Mutations in an antibody Fv against a Pseudonocardiaceae SAP domain-containing protein

The target was a SAP domain-containing protein from Pseudonocardiaceae, possibly one domain of it: MPEFEHIASGRRMTASGAEVEAAYEADGEWQRVQEPVKLTPKQQLQADAVALGLETEGTADELKARIGERLAVLREQAAELDIDGEDLSTVELAAAVDAALAK

The starting Fv, numbered sequentially along each chain, was: VH: EVQLVESGGGLVQPGGSLRLSCAASGFPYDDIPRHWVRQAPGKGLEWVASIRFDDGKTSYADSVKGRFTISADTSKNTAYLQMNSLRAEDTAVYYCARREPSFDVSNVGLAYWGQGTLVTVSS VL: DIQMTQSPSSLSASVGDRVTITCRASQSIGNRLAWYQQKPGKAPKLLIYSASTLQSGVPSRFSGSRSGTDFTLTISSLQPEDFATYYCQQREFRTLIITFGQGTKVEIK

Computed backbone of the complex, before any changes:
């Protein structure tokens, strides 16, 4: 399965399909992974924070709280935009909201 | 190597309880929702419950509401199904399953399934 | 609740036959439909997602299509390994609620 890495943070995401892969490759913040590397739970939180435009310092609990606040905003935006976001991860939801706003 | 592994199945009397686990291994951590799907002997697939890892939102089939509780420990990449007040009709193989990451919101396909764990509710 | 009605419930076919299985949703579900193959004693295997997109590693003889609320899984030329039970599955718009069809057993004639 193709994986993509957020260049600044190292966060990984598995994605397949020509449209989705092209979107990641066109986004200058992501690159295709050649050999997958396992991230620790905190490293994954930091990667999520960077992908969401959030600060990465602090404990894992502080990162979770920061991401949670951003997630709450994203959930409200998704509801207003009538996005089918209930089955999405945080990063997938952010991408869906961003795509809808760009129209 | 991506795997989901269910555990905790067994034989239990009606009215009893069991706790199932679904551990994920071989993944980078992700917060993609987890689903429990069961299959009674000789019968079809029945969705049971779902949980979103990022905020803990849950959903349940009507047949299990009030008796089953789905939960997660995201630090262990593990989902749980607490089954209480078990009935004979809860006898089934219990699978956990997960979708591929996707930016197509119409993609509802569960690409990853565990091997299943058998729950038998019998006197 | 959205009901998924699969037909037929079973069918008999020979190797090389074209096989068609249908699911009907009781309400519009857009393209939120997946198809699975399941062999005895095994977990379901995803074949088709988003109504018509073939999962990686699935043979091209499998295809999916949609007309309104009617969804079709087609096997263009049945192979010996295709004798199995097939399920459709939907998720309701803006929920986590999932519904499976009742299944279609494909048997050797």
């Amino acid at each position: 399965m193709p994986e993509f890495e957020h260049i600044a943070s190292g966060r990984r995401m598995t994605a397949s399909g020509a449209e989705v892969e092209a979107a990641y490759e066109a986004d200058g913040e992501w690159q295709r992974v050649q050999e997958p590397v396992k991230l620790t739970p905190k490293q994954q939180l930091q990667a999520d924070a960077v992908a969401l435009g959030l600060e990465t310092e602090g404990t894992a609990d502080e990162l979770k709280a920061r991401i949670g606040e951003r997630l709450a905003v994203l959930r409200e935006q998704a509801a207003e935009l009538d996005i089918d976001g209930e089955d999405l991860s945080t990063v997938e939801l952010a991408a869906a909201v961003d795509a809808a706003l760009a129209k | 190597e991506v795997q989901l592994v269910e555990s905790g199945g067994g034989l239990v009397q009606p009215g009893g309880s069991l706790r199932l686990s679904c551990a994920a291994s071989g993944f980078p951590y992700d917060d993609i929702p987890r689903h429990w799907v069961r299959q009674a002997p000789g019968k079809g697939l029945e969705w049971v419950a779902s949980i979103r890892f990022d905020d803990g939102k849950t959903s349940y089939a009507d047949s299990v509401k009030g008796r089953f509780t789905i939960s997660a420990d995201t630090s262990k990449n593990t989902a749980y199904l607490q089954m209480n007040s078990l009935r004979a009709e809860d006898t089934a193989v219990y699978y956990c399953a997960r979708r591929e990451p996707s930016f197509d919101v119409s993609n509802v396909g569960l690409a990853y399934w565990g091997q299943g764990t058998l729950v038998t509710v019998s006197s | 609740d959205i009901q998924m009605t699969q037909s037929p419930s079973s069918l008999s076919a020979s190797v090389g036959d074209r096989v068609t299985i249908t699911c009907r949703a009781s309400q519009s579900i857009g393209n939120r439909l997946a198809w699975y193959q399941q062999k005895p004693g095994k977990a379901p295997k995803l074949l088709i997602y988003s109504a018509s997109t073939l999962q990686s590693g699935v043979p091209s003889r499998f295809s999916g299509s949609r007309s309104g609320t009617d969804f079709t899984l087609t096997i263009s030329s049945l192979q010996p390994e295709d004798f199995a039970t097939y399920y459709c599955q939907q998720r309701e718009f803006r929920t986590l609620i999932i519904t499976f069809g009742q299944g279609t057993k494909v048997e050797i004639k």

All structures and binding effects here were computed, and only experiments could confirm them.

The first trial combined H:D31P and L:L96R (H: and L: mark the heavy and light chains; target residues have no prefix), and the pair was predicted to bind worse than the starting design, which remained the reference. H:D31 had rested against S89 and hydrogen-bonded to T90, while L:L96 had lain against D87. Proline cannot make aspartate's hydrogen bonds, but the variant could not be placed reliably, and neither mutation could be blamed alone.

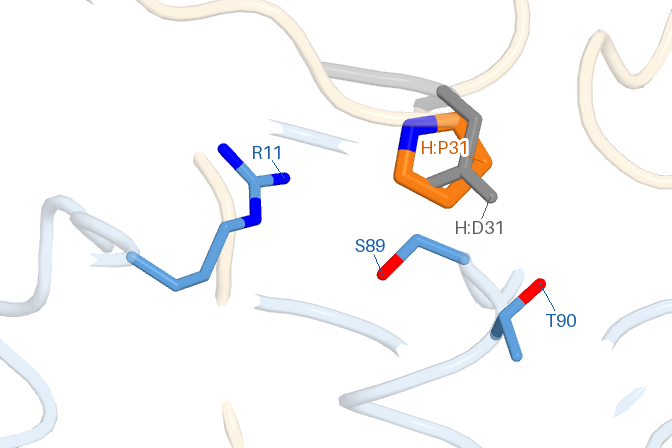
H:D31P overlaid on the reference pose near R11, S89 and T90, with the old side chain gray, the new one orange and target residues blue. Dashes in these pictures mark polar contacts in a single prediction; the description keeps to bonds found in a majority of the models.

H:P101A, in CDR-H3, left predicted binding about the same. The proline had leaned on M13, whereas alanine only grazed E92, so neither the ring nor its contact seemed important. The reference kept proline.

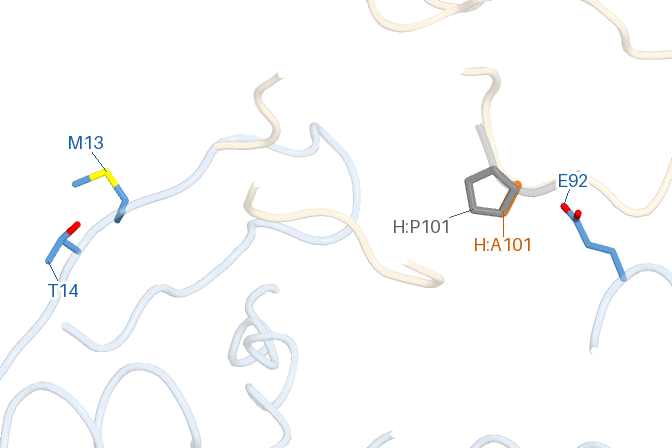
H:P101A with M13, T14 and E92.

Further along that loop, H:D104E was computed to be roughly neutral and was not adopted. Aspartate had just brushed V20, and the longer glutamate came near the similarly charged E19, apparently at little cost.

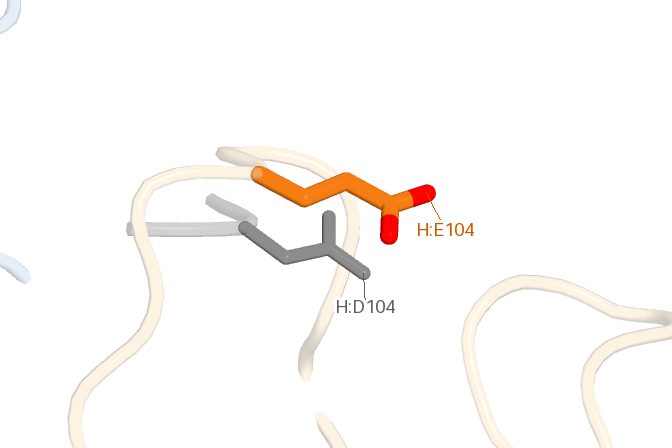
H:D104E, with no target residue close enough to draw.

With L:L96H, the Fv was expected to be a weaker binder. Leucine had packed against D87, and a flat, more polar ring may have fitted less well, although there was no dependable model to check this against.

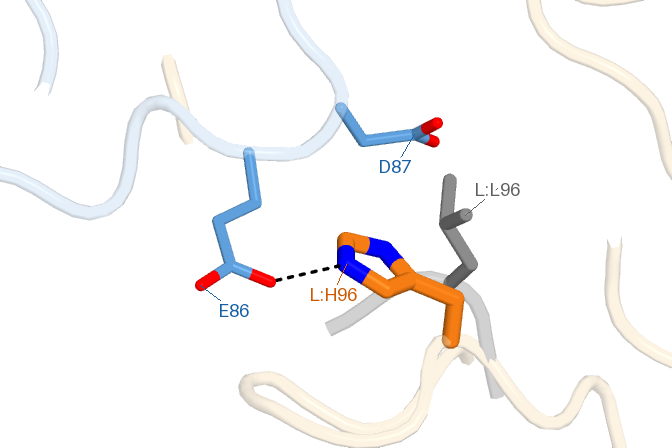
L:L96H beside E86 and D87.

H:P28E, in CDR-H1, was computed to be unfavorable. Proline had made only glancing contact with E3 and Q44. An added carboxylate might have been repelled by this acidic target, but the variant's placement was too uncertain to tell.

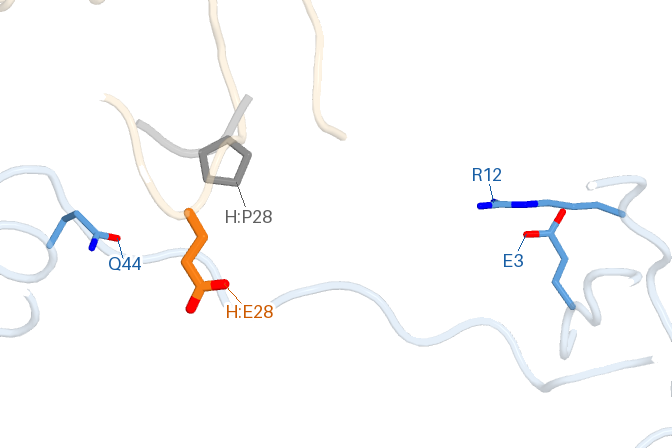
H:P28E with E3, R12 and Q44.

Next came L:R94G, in CDR-L3, and this variant was predicted to bind worse. The arginine had stretched along D82, I83 and D84, forming a salt bridge with D82 while its backbone hydrogen-bonded to D84. No trustworthy pose emerged, but glycine presumably forfeited the packing and charge pairing and may have loosened the loop.

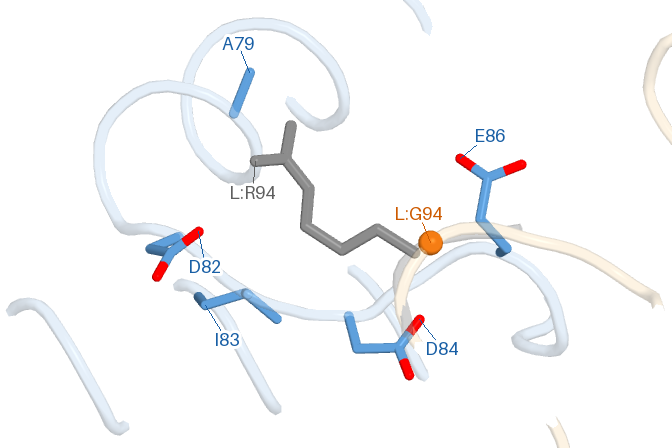
L:R94G with A79, D82, I83, D84 and E86.

H:P28F was predicted to bind better and became the reference. Where proline had hardly reached the target, phenylalanine lay against L39. A large nonpolar side chain probably helped by burying surface that proline could not.

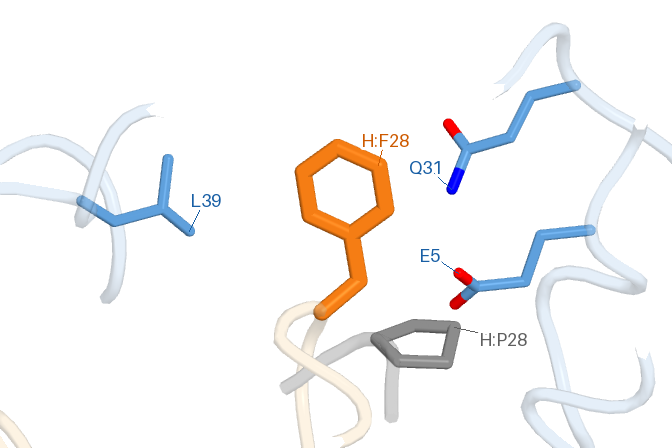
H:P28F with target residues E5, Q31 and L39, the old binder overlaid on the new pose.

Pairing H:F28E with H:S102A was computed to be strongly unfavorable, and the complex could not be modelled with confidence. The ring that had met L39 was gone, and glutamate had already fared poorly at this position. H:S102 had bonded to E92 through its backbone, which alanine could in principle still do, but its share of the loss was not isolated.

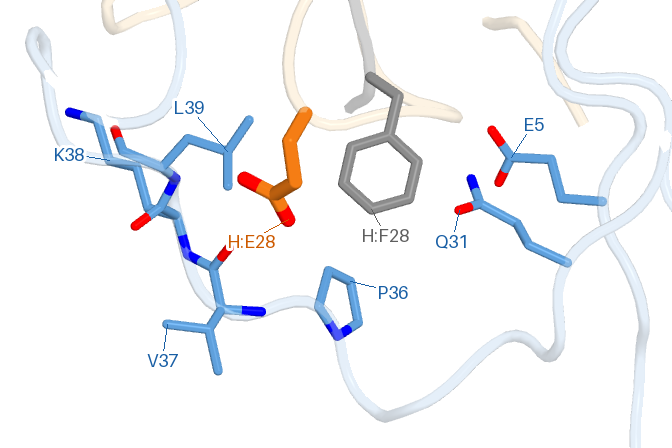
H:F28E overlaid on the reference pose, near target residues including P36, V37, K38 and L39.

The H:F28T variant was expected to be a weaker binder than the reference. Threonine gave up L39 and merely skimmed Q44, and a hydrogen bond gained between H:D54 and the T90 backbone did not compensate. This again suggested that the position benefited from nonpolar bulk.

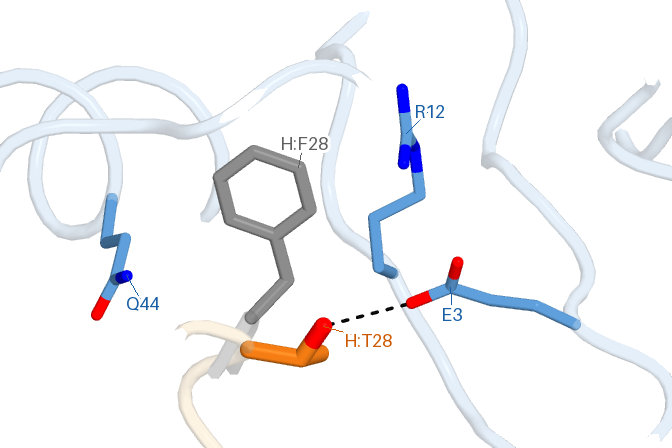
H:F28T with E3, R12 and Q44, the old binder overlaid on the new pose.

One residue earlier, H:F27K was predicted to bind far worse. Contacts did not explain this, since H:F27 had no persistent target partner and the variant had no reliable pose. An aromatic residue here often tucks into the antibody and supports CDR-H1, so lysine may have disturbed the loop's shape.

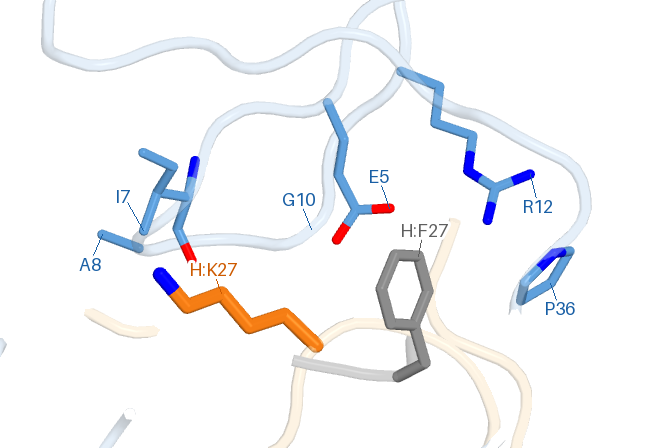
H:F27K overlaid on the reference pose, with E5, I7, A8, G10, R12 and P36.

In the light chain, L:F93E was computed to be unfavorable. Phenylalanine had covered D82 and D84, whereas glutamate scarcely reached D84, plausibly because the carboxylates repelled each other. The Fv shifted, losing the L:R32 salt bridge to D84, the L:R94 contact with I83 and an H:D31 hydrogen bond to T90. New heavy-chain contacts with E86, T90 and E92 did not make up the difference.

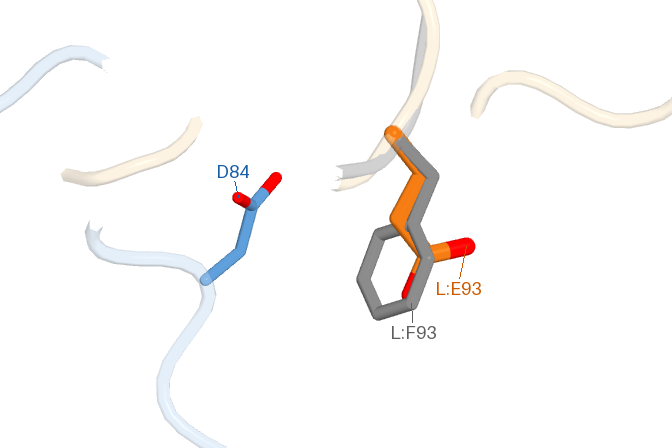
L:F93E beside D84, the old binder overlaid on the new pose.

H:I32Y gave what was expected to be a stronger binder, and it was carried forward. Isoleucine had only brushed S89 and E92; tyrosine packed against both and hydrogen-bonded to E92. Its reach and hydroxyl likely suited this polar patch at the start of a target helix. The pose also moved, adding packing by H:R99, H:F103 and L:R94, while giving up the H:D55 salt bridge to R75 and hydrogen bonds from H:D54 to T90 and H:R99 to the D87 backbone.

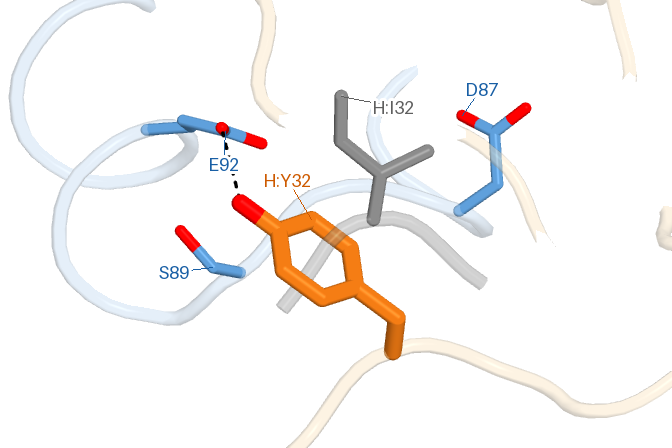
H:I32Y with D87, S89 and E92.

L:R91K made little difference to predicted binding, so arginine stayed. Lysine preserved the salt bridge to D84 and the packing against D87, but not the salt bridge to D87, which therefore looked dispensable.

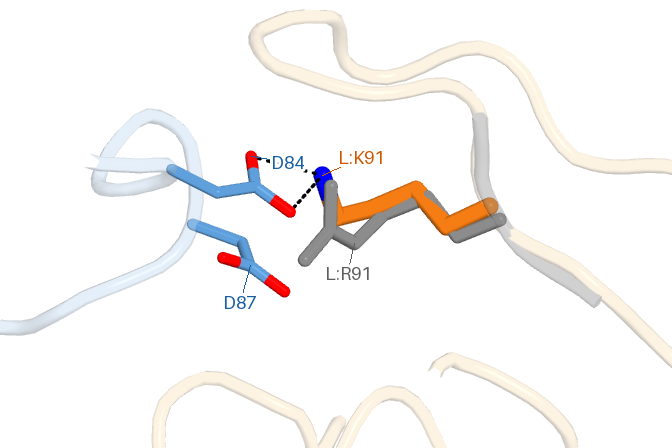
L:R91K with D84 and D87.

Back in CDR-H1, H:P33A was computed to be favorable and joined the reference. Proline had simply rested against D87, whereas alanine made a backbone hydrogen bond to it, probably through the amide hydrogen that proline lacks. H:H35 also gained a hydrogen bond to D87, while L:R91 lost its packing and salt bridge there. D87 seemed better accommodated by the heavy-chain donors.

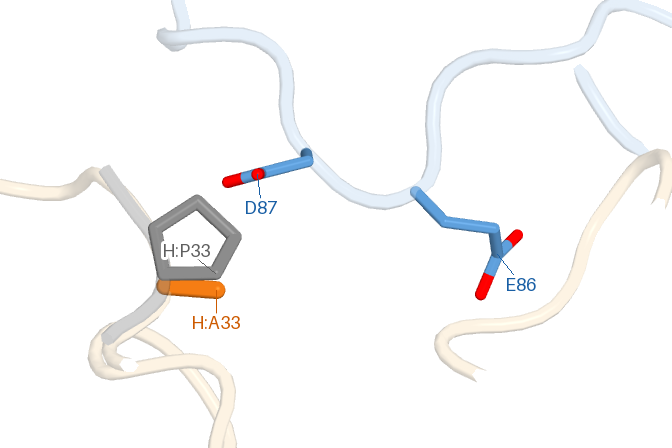
H:P33A with E86 and D87.

Together, H:D31Q and H:E100Q were predicted to bind better, and both were kept. The contacts offered no explanation: H:Q31 engaged S89 and T90 just as aspartate had, and neither H:E100 nor H:Q100 held a lasting contact at this stage. Removing negative charge near an acidic target may have helped, but neither mutation was tested alone.

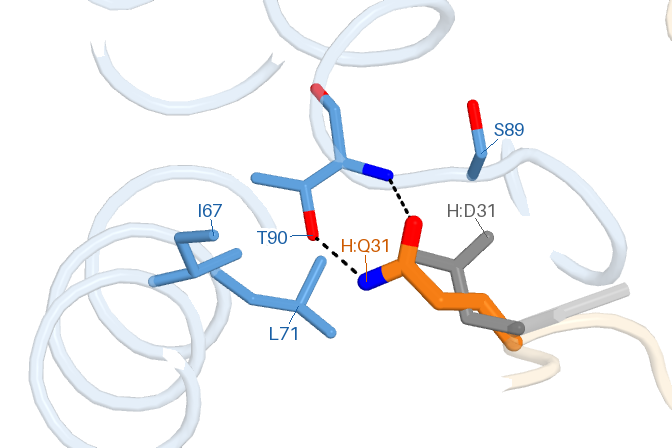
H:D31Q with I67, L71, S89 and T90.

L:L96R, now on its own, was expected to be a much weaker binder and was dropped. Leucine by then lay against E86. Arginine kept that contact and added a salt bridge, while L:R91 regained its bridge to D87 and L:F93 reached I83. However, H:A33 and H:H35 lost their hydrogen bonds to D87, as did H:R52 to the E86 backbone. That network was apparently worth more than the new charge pairs, and, as with histidine, a polar replacement seemed a poor fit.

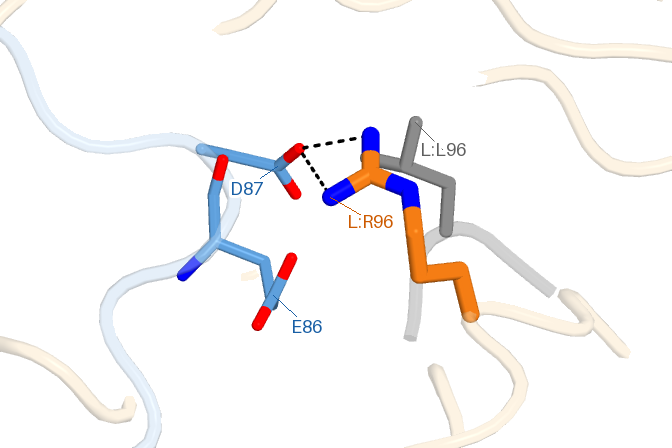
L:L96R with E86 and D87.

The best design overall carried H:P28F, H:D31Q, H:I32Y, H:P33A and H:E100Q. It was predicted to bind far better than the start, with a confidently modelled interface, and its sequence was: VH: EVQLVESGGGLVQPGGSLRLSCAASGFFYDQYARHWVRQAPGKGLEWVASIRFDDGKTSYADSVKGRFTISADTSKNTAYLQMNSLRAEDTAVYYCARRQPSFDVSNVGLAYWGQGTLVTVSS VL: DIQMTQSPSSLSASVGDRVTITCRASQSIGNRLAWYQQKPGKAPKLLIYSASTLQSGVPSRFSGSRSGTDFTLTISSLQPEDFATYYCQQREFRTLIITFGQGTKVEIK

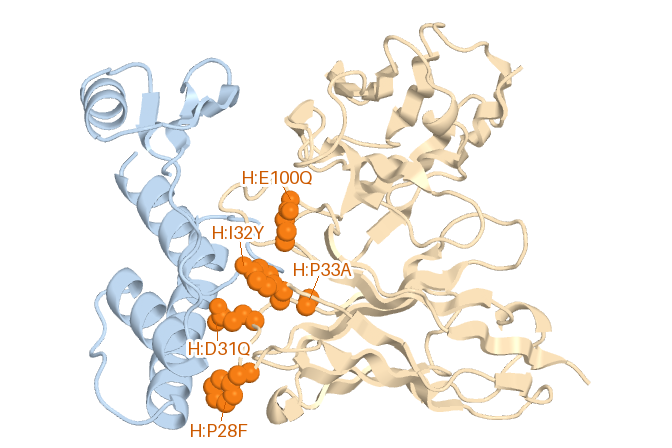
The final complex, with the target pale blue, the binder pale orange and side chains that differ from the start as orange spheres.

Overall, the predictions favored basic side chains and hydrogen-bond donors around the target's acidic stretch from D82 to E92. L:R94 paired with D82, L:R32 and L:R91 with D84, H:R52 and H:K57 with E86, and H:R99 with E92, although of these only L:R94 and L:R91 were varied. D87 was best served by the H:A33 backbone together with H:H35, E92 by a tyrosine at H:32, and T90 by a polar side chain at H:31. Aromatic residues were preferred at L:93 and at H:28, whose ring finally lay against P41, A60 and K64 rather than L39. H:F103 on the V91 to A95 helix and H:D54 at R75 added untested support.

The predictions argued against glutamate at H:28 or L:93, against stripping the L:R94 side chain, and against putting lysine in place of the possibly structural H:F27. Positive charge was not welcome everywhere, even on so acidic a target: at L:96 they favored leucine, which left the heavy-chain hydrogen bonds to E86 and D87 intact.